Researcher: What is the target, and where does the binder sit?

Modeller: It is a YcgL domain-containing protein from Pseudomonadota. The binder, a nanobody, sits across a site built from helices, strands and loops. All binding effects described here, like the structures behind them, are computed predictions and not laboratory measurements.

Researcher: The target sequence is: MRLDIYRRHEHNGHFSYLAVPEGKPIPQEAINTDWQPETRALEVDDSAATLPQFHIEQLVQQIGLKGYAITGLKDMG

The starting nanobody is: QLQLVESGGGLVQAGGSMRLSCAASRNIDSYVMGWHRQAPGKQRELVAKIYLDMTIYADSVKGRFTISRDNTKNTVYLQMNSLKVEDTAVYYCAADHFLKGERYWGQGTQVTVSS

Computed backbone of the complex, before any changes:
């Protein structure tokens, strides 16, 4: 699968990440909340469980349920 | 606006168990749900949080407390076992909309653990 990755600088100095399937819009809830393009059309194995460089866990499960994936709980700002 | 209402608090003997509930006024799938607590004279602290099936616990409650959710009822639970006097606090439900950066709180429910 191909993913567009967005990054947000959090108040605590950390980064959070948002992964959206290529060809899908950024979630409406993310509009006007400082999500900036980080990587476009990242090629990822269809069975990938994580994106470690973006601190994303349960990648396929999140996309299947919500249509996008975010940084895991321990890395949320 | 998301509204949160806690229930289930009260008096319990040390070593006992109690379950707290937090009812949300709308769907919670997009929220990180959590329990925090504040003892008299102390700062409010995280107890546990849940997003989908991912959970995190404060070290002081690991192995004793379990956070869970019922998606059909828009409700989050905190099962508290092996309660100690130091668990005495007002327990607050919190909901964080991660994408928007918004947080909502309930009014809290008192938990008192007697020896």
């Amino acid at each position: 699968m191909r993913l567009d990755i967005y990054r947000r600088h959090e108040h605590n100095g950390h980064f959070s990440y948002l992964a959206v399937p290529e060809g899908k819009p950024i979630p409406q809830e993310a509009i006007n909340t400082d999500w900036q393009p980080e990587t476009r059309a990242l090629e990822v194995d269809d069975s990938a469980a994580t994106l470690p460089q973006f601190h994303i866990e349960q990648l396929v499960q999140q996309i299947g349920l919500k249509g996008y994936a975010i940084t895991g709980l321990k890395d949320m700002g | 606006q998301l509204q949160l209402v806690e229930s289930g608090g009260g008096l319990v003997q040390a070593g006992g168990s109690m379950r707290l509930s937090c009812a949300a006024s709308r769907n919670i799938d997009s929220y990180v749900m959590g329990w925090h607590r504040q003892a008299p004279g102390k700062q409010r602290e995280l107890v546990a949080k849940i997003y989908l099936d991912m959970t995190i616990y404060a070290d002081s409650v690991k192995g004793r407390f379990t956070i869970s959710r019922d998606n059909t009822k828009n409700t989050v639970y905190l099962q508290m076992n092996s309660l100690k006097v130091e668990d005495t606090a007002v327990y607050y439900c919190a909901a964080d909309h991660f994408l928007k950066g918004e947080r909502y709180w309930g009014q809290g429910t008192q938990v008192t653990v007697s020896s």

Numbering runs sequentially along each chain, without an antibody scheme. What happens when the binder's phenylalanine 98 is mutated to methionine, in the CDR3 loop?

Modeller: The variant ranks worse than the start. Phe98 rests against the target's Ser16, Trp35, Ile70 and Met76, and its backbone hydrogen-bonds to Arg8. A flexible methionine may fill that space less well than a ring, but the variant has no reliable placement to confirm this.

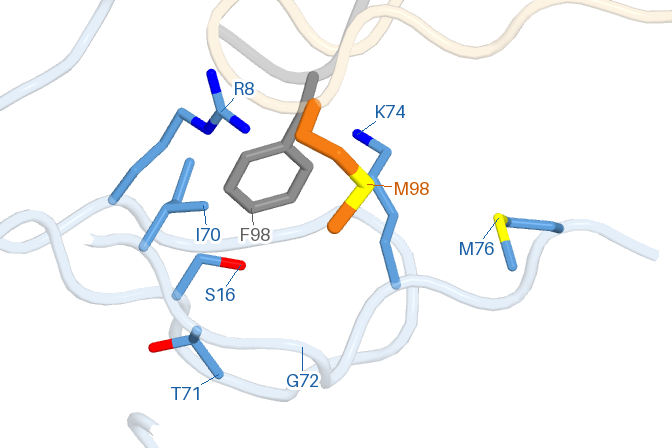
Phenylalanine 98 to methionine, with the old side chain gray, the new one orange and target residues, including Arg8, Ile70 and Met76, blue. These views use one predicted model apiece and draw its polar contacts as dashes; some don't hold up in repeat predictions, and the text doesn't count them.

Researcher: What about serine 30 to asparagine in CDR1, with tyrosine 51 to phenylalanine in CDR2?

Modeller: Together they are predicted to weaken binding. Ser30 only grazes target Tyr68, whereas Tyr51 hydrogen-bonds to target Lys66 and contacts Ile70, Leu73 and Met76. Phenylalanine lacks the hydroxyl for that bond, but the new contacts are uncertain and neither mutation can be blamed alone.

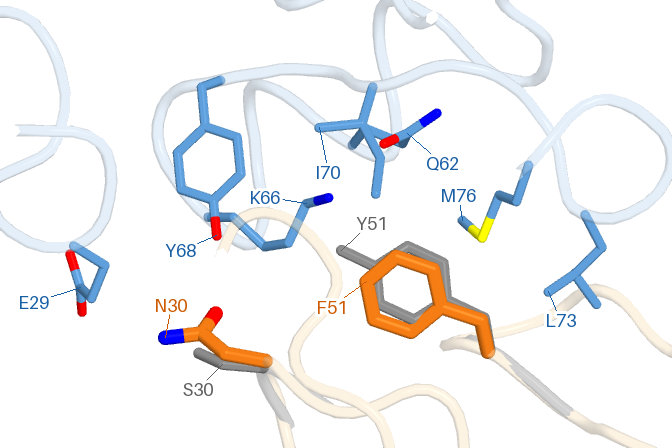
Serine 30 to asparagine and tyrosine 51 to phenylalanine, overlaid on the earlier pose near target Lys66, Tyr68 and Ile70.

Researcher: And leucine 52 to lysine, in CDR2?

Modeller: It scores below the start. Leu52 lies against Gln62 and Leu65 on a target helix. Lysine would bring charge to a partly nonpolar patch near target Lys66, a plausible cost, although the variant's position is unresolved.

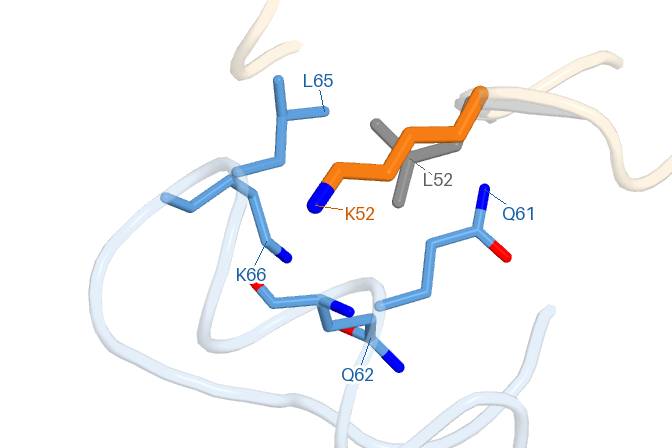
Leucine 52 to lysine, overlaid on the earlier pose beside target Gln62, Leu65 and Lys66.

Researcher: How does lysine 100 to serine, in CDR3, fare?

Modeller: That variant is predicted to bind more weakly. Lys100 leans on target Glu29. Serine's contacts cannot be assigned, but it probably lacks the reach, as well as the positive charge, to suit this acidic neighbour.

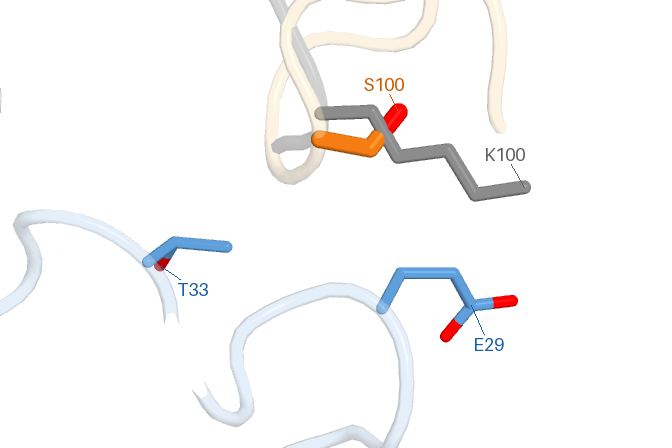
Lysine 100 to serine, near target Glu29 and Thr33.

Researcher: What does tyrosine 51 to serine do?

Modeller: It ranks worse. No dependable arrangement emerges, but serine is presumably too small to span the target surface from Lys66 to Ile70, Leu73 and Met76 as tyrosine does.

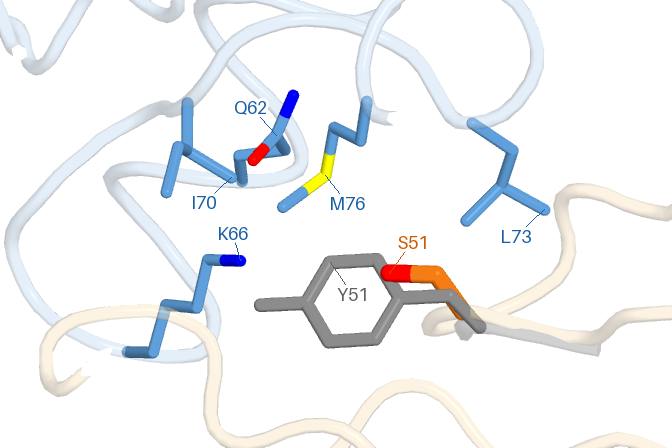
Tyrosine 51 to serine, among target Lys66, Ile70, Leu73 and Met76.

Researcher: Suppose tyrosine 51 to phenylalanine comes with aspartate 53 to phenylalanine, also in CDR2?

Modeller: The pair scores below the start, which remains the working design. It removes the groups through which Tyr51 hydrogen-bonds to target Lys66 and Asp53 to target Gln58. Either loss could matter, and the modelled complex is too uncertain to show what replaces them.

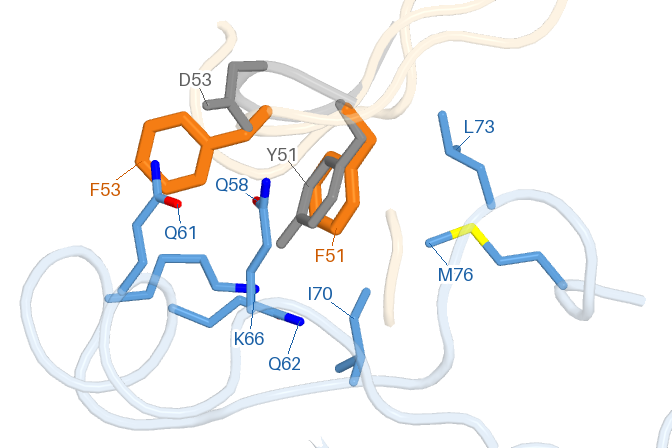
Tyrosine 51 and aspartate 53 each to phenylalanine, overlaid on the earlier pose near target Gln58, Lys66 and Ile70.

Researcher: And aspartate 53 to threonine, with aspartate 96 to tyrosine in CDR3?

Modeller: This variant is predicted to bind far more tightly and becomes the working design. Thr53 keeps the hydrogen bond to target Gln58 and also bonds to Gln61. Asp96 has no steady partner, whereas Tyr96 reaches target Arg8 with a hydrogen bond.

Elsewhere, binder Lys49 bonds to the backbone of target Leu73, Leu52 meets target Lys66, and Met54 meets target Gln62. Packing is lost between Tyr51 and target Lys66, and between Leu99 and target Trp35. The added hydrogen bonds plausibly explain the gain, but the credit belongs to the pair.

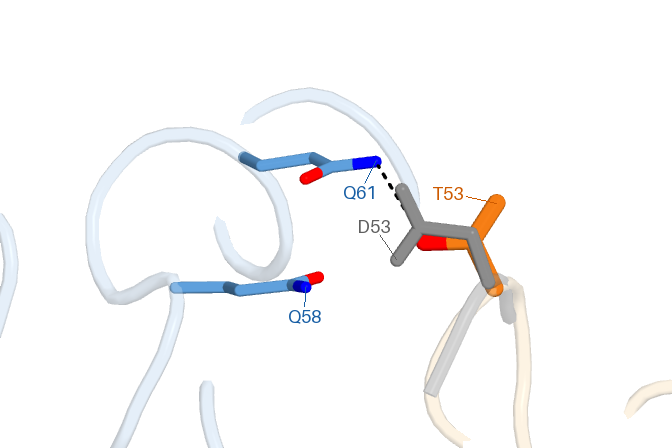
Aspartate 53 to threonine, beside target Gln58 and Gln61.

Researcher: From there, what about tyrosine 51 to asparagine?

Modeller: It ranks far worse. In the working design Tyr51 contacts target Ile70 and Leu73, while Asn51 retains only Leu73. Binder Met54 also loses target Gln62, though Thr53 adds a backbone hydrogen bond to target Gln58. A small polar side chain seems a poor cover for this hydrophobic patch.

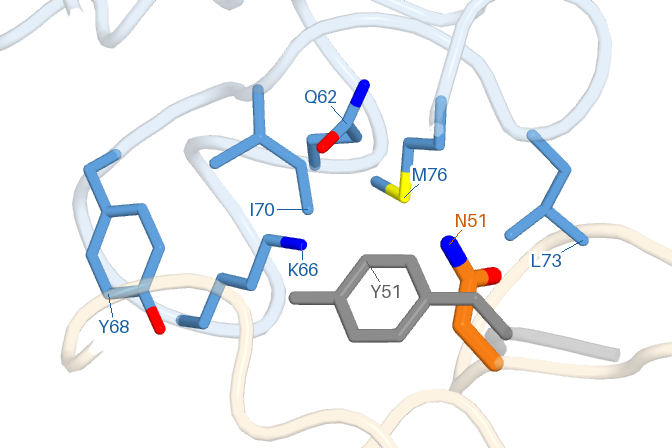
Tyrosine 51 to asparagine, near target Lys66, Ile70 and Leu73.

Researcher: What follows from valine 32 to alanine in CDR1, plus glycine 101 to aspartate in CDR3?

Modeller: Binding is predicted to weaken. Val32 sits against target Leu73 and Met76, which alanine hardly reaches. Asp101 makes fuller contact with target Arg8 than glycine does, but puts its negative charge near target Glu10. Lost packing, repulsion or both could be responsible.

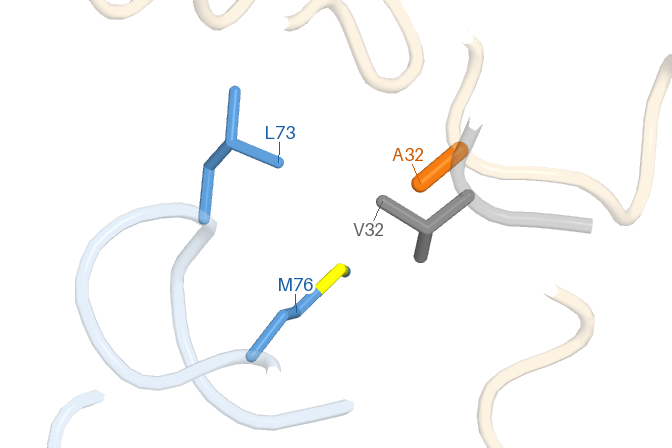
Valine 32 to alanine, facing target Leu73 and Met76.

Researcher: How about aspartate 29 to tryptophan in CDR1, with isoleucine 50 to tryptophan in CDR2?

Modeller: That scores below the working design. Asp29 skims target Lys66, and Trp29 merely skims it and Leu65. Position 50 stays at the fringe of target Leu73. Binder Tyr51 regains its bond to Lys66, while Met54 loses target Gln62. The large rings add little interface, and the contacts leave the decline largely unexplained.

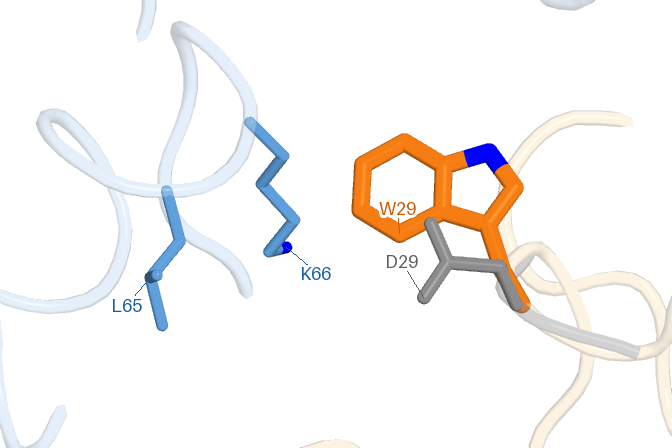
Aspartate 29 to tryptophan, near target Leu65 and Lys66.

Researcher: And tyrosine 51 to valine together with phenylalanine 98 to tryptophan?

Modeller: The variant is predicted to bind far more weakly. Val51 keeps target Leu73 but loses Ile70. Trp98 retains the backbone bond to target Arg8 and contact with Ile70, but leaves Ser16, Trp35 and Met76 for Lys66 and a hydrogen bond to Tyr68. Disrupted aromatic packing at either position may contribute.

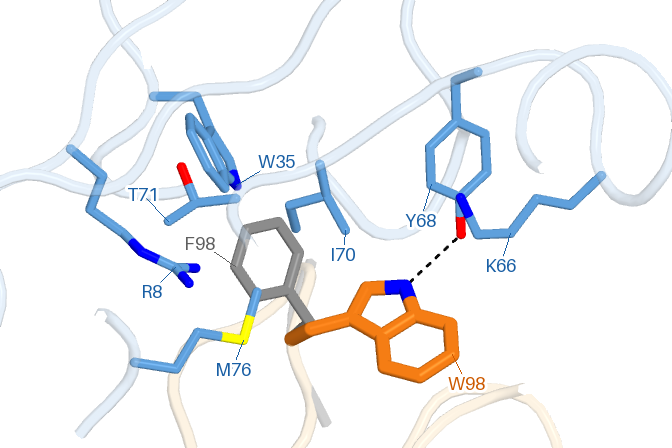
Phenylalanine 98 to tryptophan, among target Arg8, Trp35, Lys66, Tyr68 and Ile70.

Researcher: What of methionine 54 to isoleucine in CDR2, with tyrosine 96 to histidine?

Modeller: It ranks worse. Ile54 keeps target Gln58 and Leu73 but misses Gln62, and His96 loses the bond to target Arg8 without finding another stable partner. Binder Thr53 also loses its bond to Gln58. Shorter reach at either mutated position may outweigh the contacts gained by binder Tyr51 and Leu99.

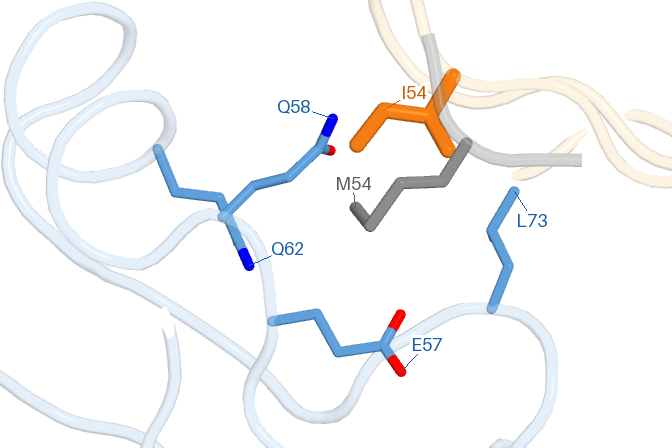
Methionine 54 to isoleucine, beside target Gln58, Gln62 and Leu73.

Researcher: How does isoleucine 56 to leucine, in CDR2, compare?

Modeller: It scores above the working design and is carried forward. Ile56 touches target Leu73 and Lys74, and Leu56 only Leu73. Binder Ser30 gains a hydrogen bond to target Lys66, while Tyr51 loses Leu73. The different branching may let the loops settle differently, but the local contacts do not explain the gain.

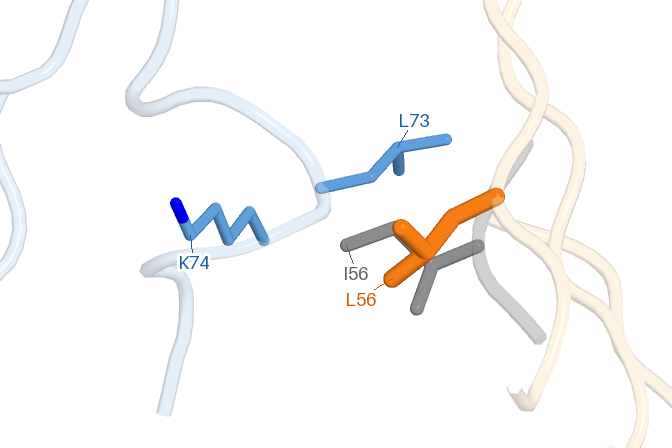
Isoleucine 56 to leucine, next to target Leu73 and Lys74.

Researcher: What about phenylalanine 98 to tryptophan by itself?

Modeller: It is predicted to weaken binding greatly. Trp98 keeps the backbone bond to target Arg8 and contacts with Ser16, Trp35, Ile70 and Met76, losing only Thr71. That small change hardly accounts for so large a drop. Taken with the methionine result, it suggests a pocket particular about phenylalanine's shape.

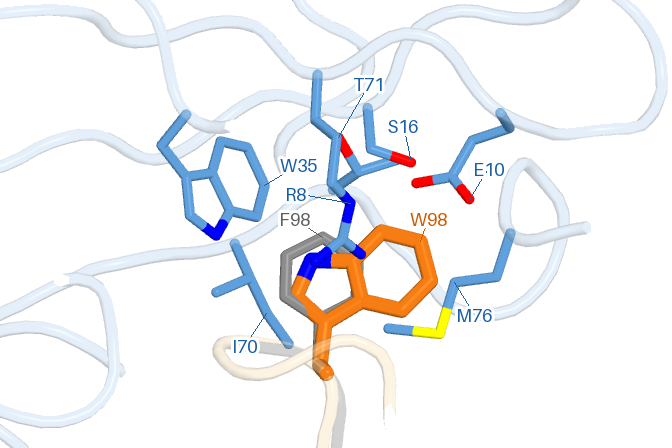
Phenylalanine 98 to tryptophan, among target Ser16, Trp35, Ile70, Thr71 and Met76.

Researcher: And glycine 101 to asparagine?

Modeller: This ranks better and becomes the working design. Glycine only brushes target Arg8, whereas Asn101 rests against it. Binder Leu56 also picks up target Lys74, and Leu99 regains packing with target Trp35. Asparagine may offer aspartate's contact without its charge beside target Glu10, though the aspartate variant also carries another mutation.

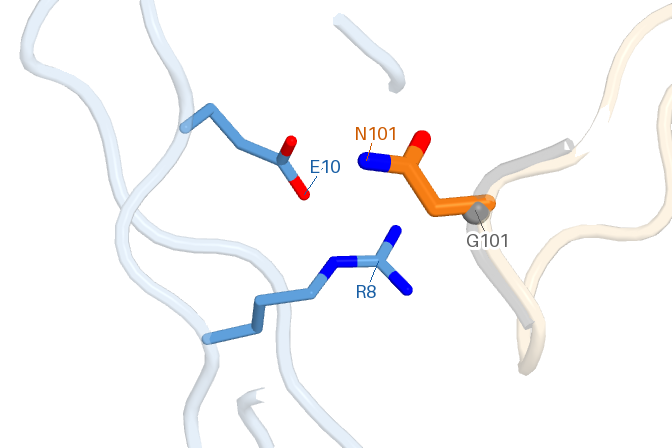
Glycine 101 to asparagine, beside target Arg8 and Glu10.

Researcher: What does asparagine 101 to tyrosine do?

Modeller: It scores far below the working design. Tyr101 still contacts target Arg8 and adds a hydrogen bond to Glu10, while binder Leu99 switches a backbone hydrogen bond from target Trp35 to Thr33. The bulky ring may displace CDR3, at a cost the extra bond does not repay.

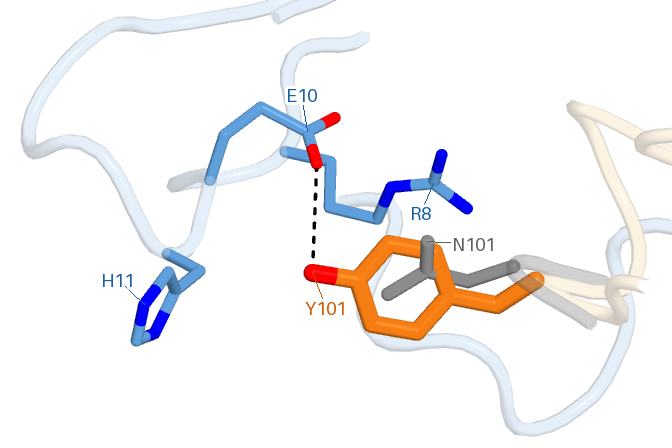
Asparagine 101 to tyrosine, near target Arg8, Glu10 and His11.

Researcher: Which design ranks best overall?

Modeller: The one combining aspartate 53 to threonine, isoleucine 56 to leucine, aspartate 96 to tyrosine and glycine 101 to asparagine. It ranks far better than the start, and its interface is predicted with confidence.

Its sequence is: QLQLVESGGGLVQAGGSMRLSCAASRNIDSYVMGWHRQAPGKQRELVAKIYLTMTLYADSVKGRFTISRDNTKNTVYLQMNSLKVEDTAVYYCAAYHFLKNERYWGQGTQVTVSS

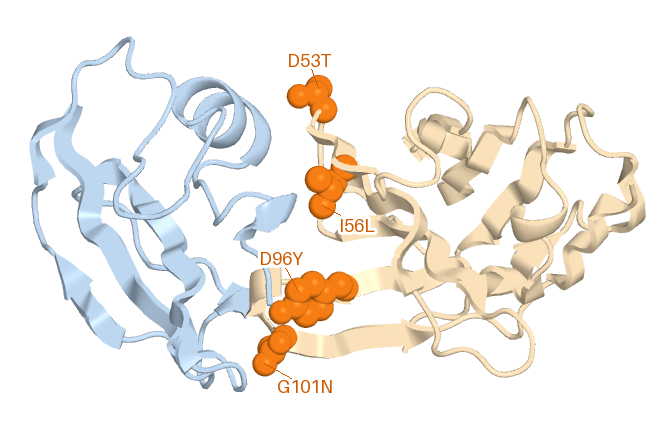
The whole final complex, with the target pale blue, the binder pale orange and side chains that differ from the start as orange spheres.

Researcher: So what does this target want from a binder?

Modeller: The predictions favor a closely fitted hydrophobic centre. In CDR3, Phe98 fits against target Trp35, Ile70 and Met76, Leu99 lies against target Leu18, Pro27 and Tyr68, and both backbones bond to target Arg8. Tyrosine is preferred at binder position 51, over target Ile70, and leucine at 56, which joins Val32 and Met54 around target Leu73.

Around that centre, they favor neutral polar groups with suitable reach: Thr53 at target Gln58 and Gln61 paired with Tyr96 at Arg8, and a modest Asn101 beside that arginine. They also favor keeping Leu52 against the target helix and Lys100 by target Glu29.

They argue against shrinking binder residues 51 or 100, replacing Phe98 with something more flexible or larger, putting lysine at 52, or placing a bulky ring at 101. Trimming Val32 and bringing negative charge near target Glu10 are less certain hazards, since they appear only together.